# Side-chain replacements in a minibinder against a Leuconostoc phosphoesterase

The target was a phosphoesterase from Leuconostoc.

Target sequence: MATQRLDFLVFYRGNLVTGFDYIYAKRHEGHAFLQYDDKSQEAKDILDPRFDFYNPHFNEAGEPFNWRYKEPWLDMTDKWDDFAPEVLSYINTWMGEYRGPSYPDPSLNDEWGVRFKLPNQREQIIWGLNAFPANLQAFVAFLSEFRE

Starting binder sequence: QDLRRALVKRLKARVEIMKMYLQHLKNREDVSPDFLEFLKDALDFFDEAEELLERILDSDDDDDDSSDYDDVREKILERIQKVRRLFRQ

Backbone model:
């Protein structure tokens, strides 16, 4: 369908002292899923060009399960046709970077970014440090609506 | 440009954050000689790393640059882990 407008998104926000909150959204083999990974103390290798997303595993009933993570994947398959265009409605308004001044105390920095891929396009990144698009708070609220 | 060039810029920004933090620590009073040596060594490393990242950004799209980025990234991340131990105190 025309709704396959986003292959994956990774959003991260935090700093090197307190860790980063990650939100993963990915289509995989006719399904779509969302995962939250809060306060990761590992600096995930988001800077690796070959950044790897773990694919969800499915049982015989087709339900996603998580044998390697403590956090469940949320099945977004039926919601993806609304979710993906909404994500893009935010990101399509953004510049490539939002660079504000760093603080000497690294726990005061607010580092954030997205890595995302559109079908038939190269992966892209947008990132910021202590500076934000006007709609970032609304974007984070939208991504967070699916927590439960 | 491509994903790699954007990632180099992002990594450079992280290096700048680390340098600001290390310089802040170096400027505090009562820095022990051993700690001062550690700070100076780390600052020298990040200065050199920043220069390499700038060279990668200034070069044309050359396949040789992809190998340089992977090597520099790994070394930078390793040094950052050593500095992050200071946050646990």
């Amino acid at each position: 369908m025309a709704t396959q407008r986003l292959d994956f998104l990774v959003f991260y926000r935090g700093n090197l002292v307190t860790g980063f909150d990650y939100i993963y959204a990915k289509r995989h083999e006719g399904h779509a899923f969302l995962q939250y990974d809060d306060k990761s103390q590992e600096a995930k290798d988001i800077l690796d060009p070959r950044f790897d997303f773990y694919n969800p595993h499915f049982n015989e009933a087709g339900e996603p399960f998580n044998w390697r993570y403590k956090e469940p994947w949320l099945d977004m398959t039926d919601k993806w046709d609304d979710f993906a265009p909404e994500v893009l409605s935010y990101i399509n308004t953004w510049m490539g970077e939002y660079r504000g001044p760093s603080y000497p105390d690294p726990s005061l920095n607010d580092e954030w970014g997205v890595r995302f891929k559109l079908p038939n396009q190269r992966e892209q990144i947008i990132w910021g440090l202590n500076a934000f698009p006007a709609n970032l708070q609304a974007f984070v609220a939208f991504l967070s609506e699916f927590r439960e | 440009q491509d994903l790699r060039r954007a990632l180099v810029k992002r990594l450079k920004a992280r290096v700048e954050i680390m340098k600001m933090y290390l310089q802040h620590l170096k400027n505090r009073e009562d820095v022990s000689p051993d700690f001062l040596e550690f700070l100076k060594d780390a600052l020298d490393f990040f200065d050199e790393a920043e220069e390499l990242l700038e060279r990668i950004l200034d070069s044309d799209d050359d396949d040789d640059d992809s190998s340089d980025y992977d090597d520099v990234r790994e070394k930078i991340l390793e040094r950052i882990q050593k500095v992050r131990r200071l946050f646990r105190q």

All structures and binding effects described here were computed, and none were measured.

## L11Y

Of the starting binder and its L11Y variant, the starting binder was predicted to bind far better. In helix 1, L11 had packed against target L47. Tyrosine kept that contact and added a hydrogen bond to target D45, but binder R10 lost its hydrogen bond to target Y12, and binder M20 left target Y103 and P104. The larger ring may have disturbed the seating of the helix.

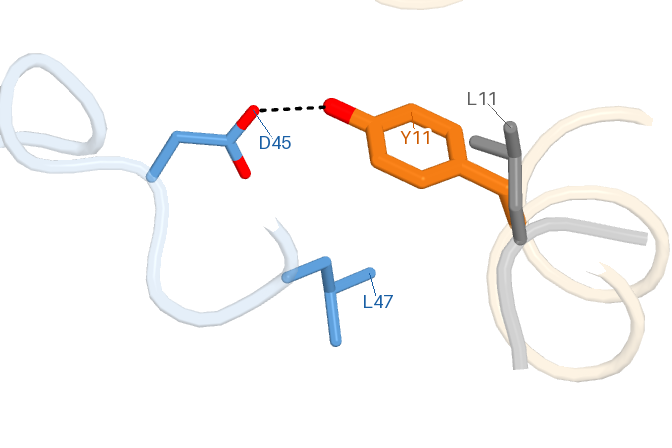
L11Y beside target D45 and L47, with the old side chain in gray, the new one in orange and target residues in blue. The close-ups each come from a single predicted structure, whose polar contacts are dashed; only those that persist from model to model count as bonds in the text.

## L11S

For L11S, predicted binding deteriorated sharply. Serine only grazed target L47, and other helix 1 contacts disappeared, including the salt bridge from binder R10 to target E111. Together with the tyrosine result, this suggested a need for a medium-sized hydrophobic side chain.

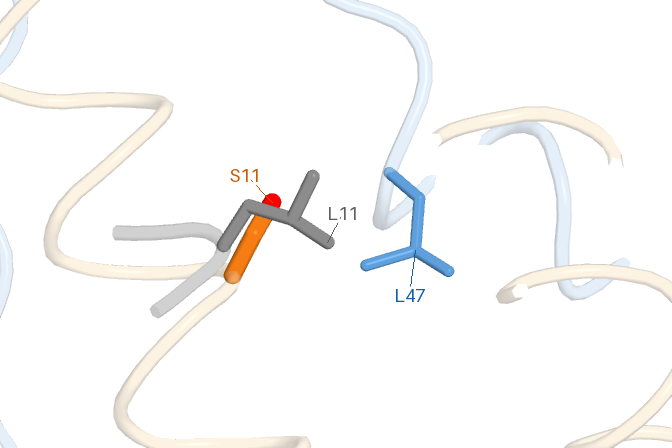
L11S beside target L47.

## A6T

Computationally, the binder carrying A6T bound more favorably than the starting design. A6, in helix 1, had made only marginal contact with target I125 and W127, whereas threonine packed against I125. Its branched side chain probably filled space beside this hydrophobic strand residue. This design became the parent sequence.

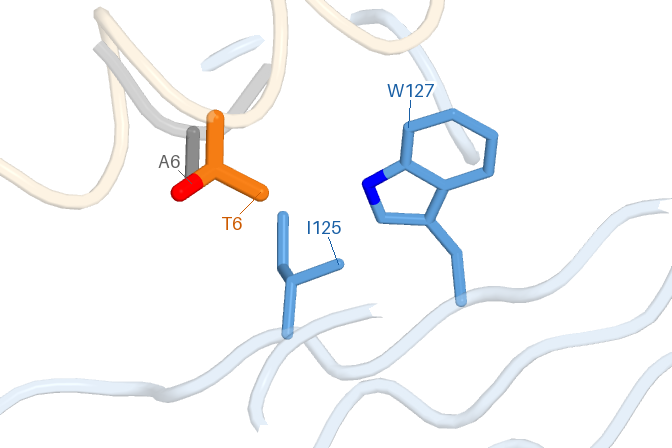
A6T beside target I125 and W127.

## R73L

Adding R73L to the parent sequence was expected to weaken binding. In helix 3, R73 had rested against target L47 and D48, close to the like-charged R50. Leucine packed on target P49 instead, and binder Y69 lost its hydrogen bond to the target L47 backbone. A long, positive side chain appeared to suit this aspartate-bearing loop better.

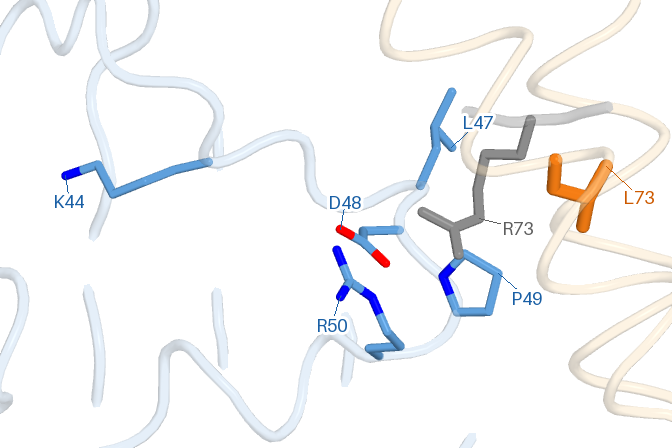
R73L with target K44, L47, D48, P49 and R50.

## E74V

Between the parent sequence and the E74V variant, the prediction favored the parent. Neither side chain at this helix 3 position touched the target steadily, yet binder L11 and Y69 lost their hold on target L47 and P49. The effect was presumably indirect, perhaps reflecting valine's poor helix-forming tendency.

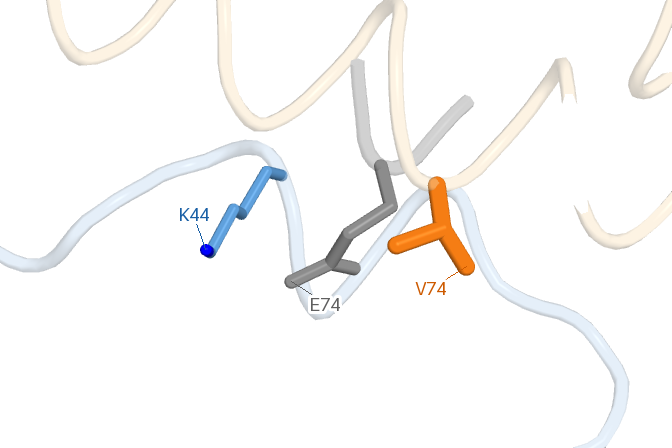
E74V with target K44.

## R73D

With R73D, modelled binding fell far below that of the parent sequence. Aspartate made no stable contact in place of arginine's packing on target L47 and D48. The binder shifted, and its L11 and Y69 also detached from that loop. Repulsion from target D45 and D48 could explain why aspartate fared worse than leucine.

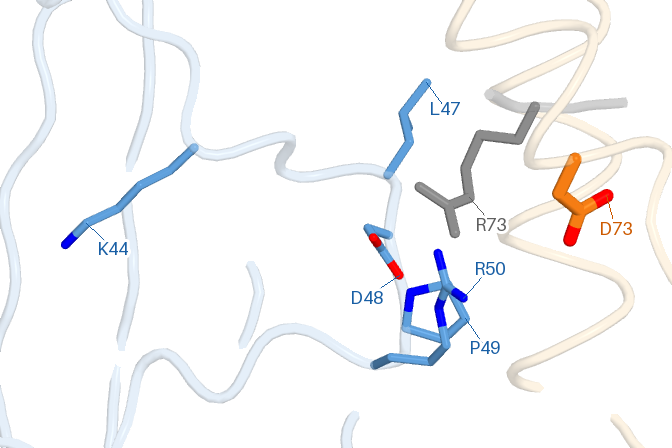
R73D with target K44, L47, D48, P49 and R50.

## R14L

The binder carrying R14L compared unfavorably with the parent sequence in the computation. R14, in helix 1, had packed on target L16 and formed a salt bridge with target E111. Leucine preserved the packing but could not supply the charge pair, the likely source of the loss.

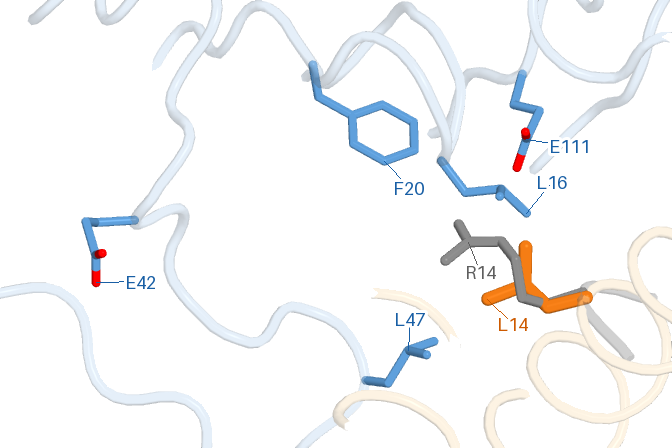
R14L with target L16, F20, E42, L47 and E111.

## R14V

Introducing R14V was predicted to make binding much weaker. Valine likewise kept target L16 and gave up the E111 salt bridge, while binder M20 slipped off target Y103 and P104. Its shorter reach and lower helix propensity may have compounded the missing charge.

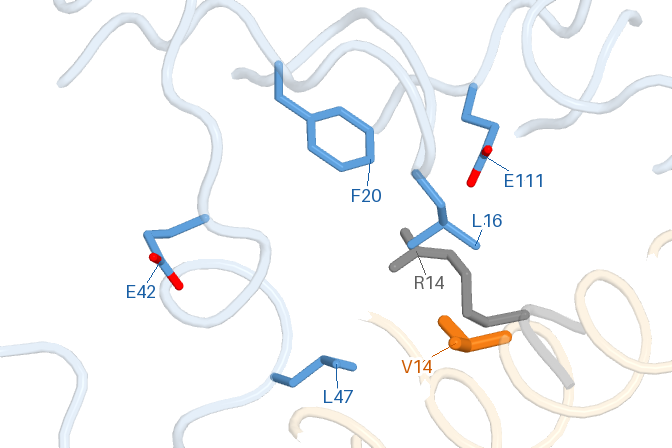
R14V with target L16, F20, E42, L47 and E111.

## R10Y

Of the parent sequence and the R10Y variant, the parent was by far the better predicted binder. From helix 1, R10 had hydrogen-bonded to target Y12, paired with E111 and packed on L47 and W127. Tyrosine lay against target I46, L47 and I125 in a shifted complex, where binder L3 and L7 lost target I125. The rigid ring probably did not fit the original arrangement.

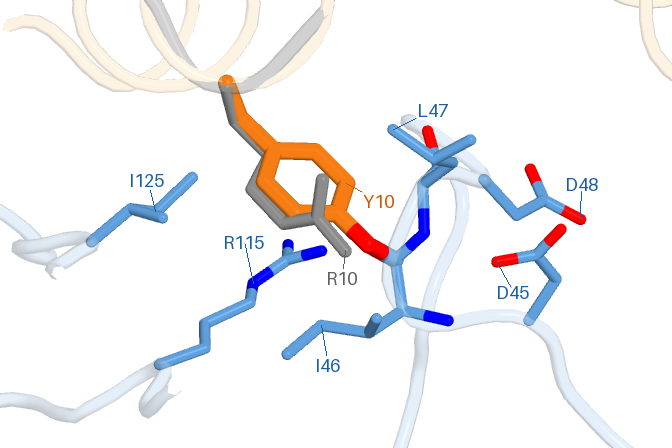
R10Y, with the old binder overlaid on the new pose, near target D45, I46, L47, D48, R115 and I125.

## L7Q

For L7Q, computed binding declined relative to the parent sequence. In helix 1, L7 had packed on target L47, P49 and I125. Glutamine retained L47 and I125 but not P49, and binder Y69 also came away from the target loop. Loss of packing on the proline was a plausible cause.

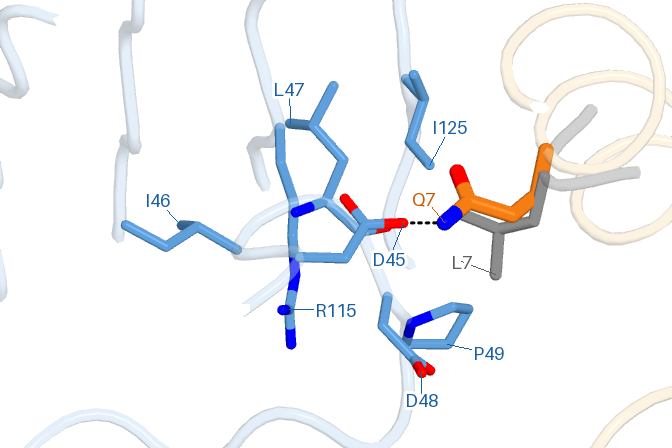
L7Q with target D45, I46, L47, D48, P49, R115 and I125.

## Y69I

Computationally, the Y69I design bound much less favorably than the parent sequence. Y69, in helix 3, had hydrogen-bonded to the backbone of target L47 and packed on P49. Isoleucine, shorter and without a hydroxyl, did neither. The binder moved and lost helix 1 contacts too, suggesting that tyrosine had anchored its orientation.

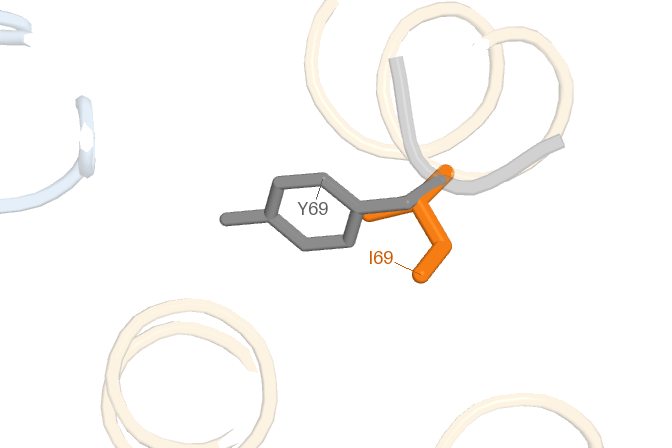
Y69I, with the old binder overlaid on the new pose and no target residue near enough to be drawn.

## R10I

Adding R10I was expected to tighten binding. Isoleucine gave up arginine's polar contacts with target Y12 and E111 but still packed on L47 and W127. Binder T6 gained target W127, and binder R14 gained target F20 and L47. A compact hydrophobic side chain apparently suited this site better than arginine or tyrosine, perhaps because R14 still paired with E111. This design, carrying A6T+R10I, became the parent sequence.

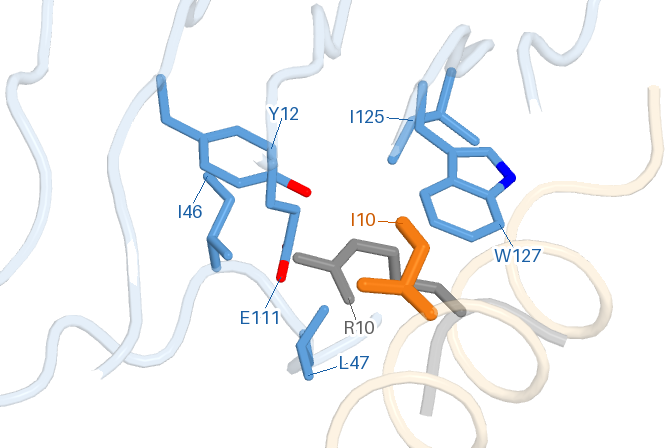
R10I with target Y12, I46, L47, E111, I125 and W127.

## E16D

Neither the new parent sequence nor its E16D variant was clearly the better predicted binder. Binder E16, in helix 1, had formed a salt bridge with target R99, while the shorter aspartate only brushed R99 and S102. The bridge therefore seemed to contribute little. The parent was kept.

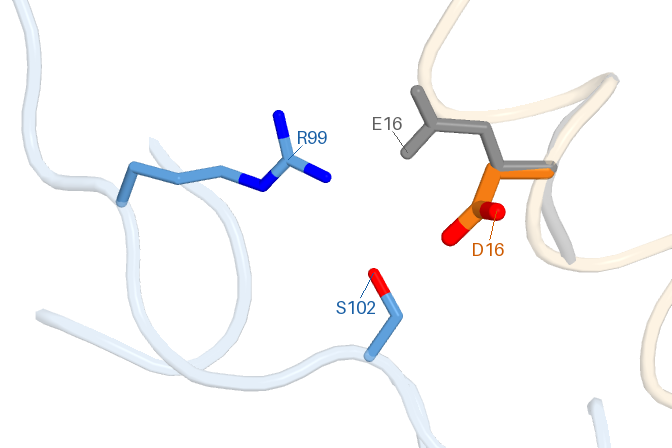
E16D beside target R99 and S102.

## L7R

With L7R, predicted binding remained about the same. Unlike glutamine in the earlier parent, arginine preserved leucine's packing on target P49 as well as L47. It added packing on target I125, a hydrogen bond to the I46 backbone and a salt bridge with E123. These gains may have been offset by nearby positive target R115 and the loss of binder T6's contact with target W127. The replacement was not retained.

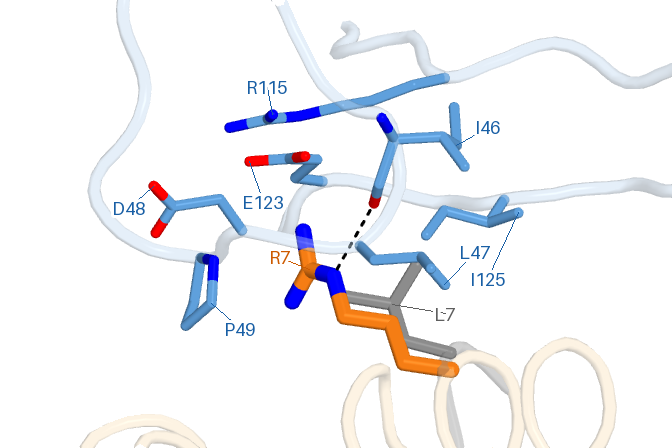
L7R with target I46, L47, D48, P49, R115, E123 and I125.

## Y21F

In the model, the binder carrying Y21F bound comparably to the parent sequence. Both rings packed on target P106 from helix 1, so the hydroxyl appeared dispensable. The parent was unchanged.

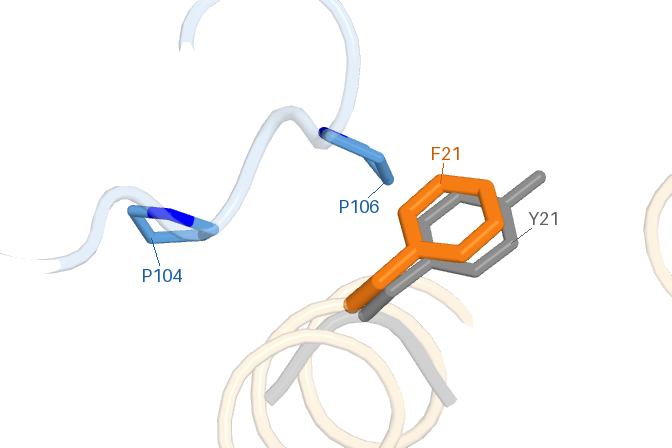
Y21F beside target P104 and P106.

## F87A

Introducing F87A was predicted to make little difference. F87, near the end of helix 3, had packed on target V17 and P106, and alanine made no lasting contact. This packing seemed nonessential, possibly because binder I17 and Y21 also covered P106. The replacement was not carried forward.

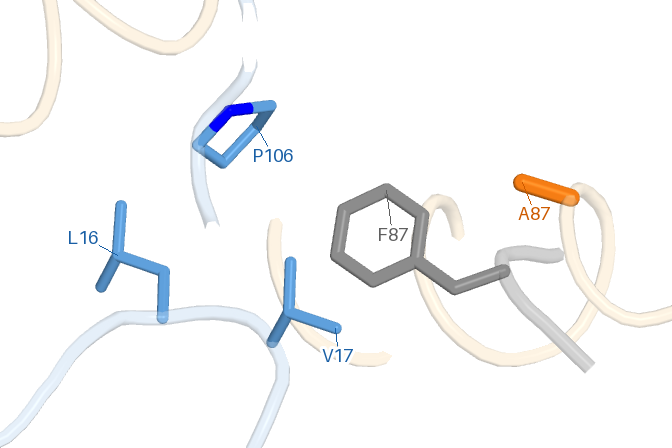
F87A with target L16, V17 and P106.

## Final design and target preferences

The best design carried A6T+R10I and was predicted to bind far better than the starting binder, with a confidently modelled interface.

Final binder sequence: QDLRRTLVKILKARVEIMKMYLQHLKNREDVSPDFLEFLKDALDFFDEAEELLERILDSDDDDDDSSDYDDVREKILERIQKVRRLFRQ

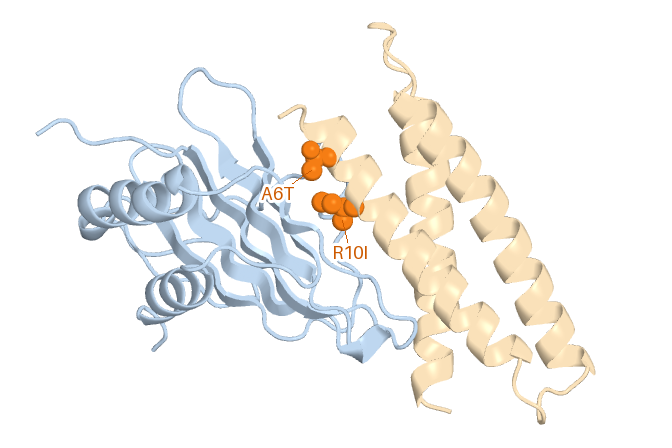
The whole final complex, with the target in pale blue, the binder in pale orange and side chains that differ from the start as orange spheres.

The predictions favored close packing of helix 1 against target L47, I125 and W127, with threonine at binder position 6, isoleucine at 10 and leucine at 11. Position 7 accepted leucine or arginine, both of which reached target P49. Polar contacts appeared most valuable at binder R14, paired with target E111; at binder Y69, bonded to the target L47 backbone; and at binder R73, which formed salt bridges with target D45 and D48 in the final model. Binder positions 16, 21 and 87 tolerated the replacements tested.

The predictions disfavored tyrosine at binder position 10 or 11, serine at 11, glutamine at 7, and aliphatic substitutes for R14, Y69 or R73. A negative charge at 73 was especially costly, and valine at 74 was unfavorable even without steady target contact.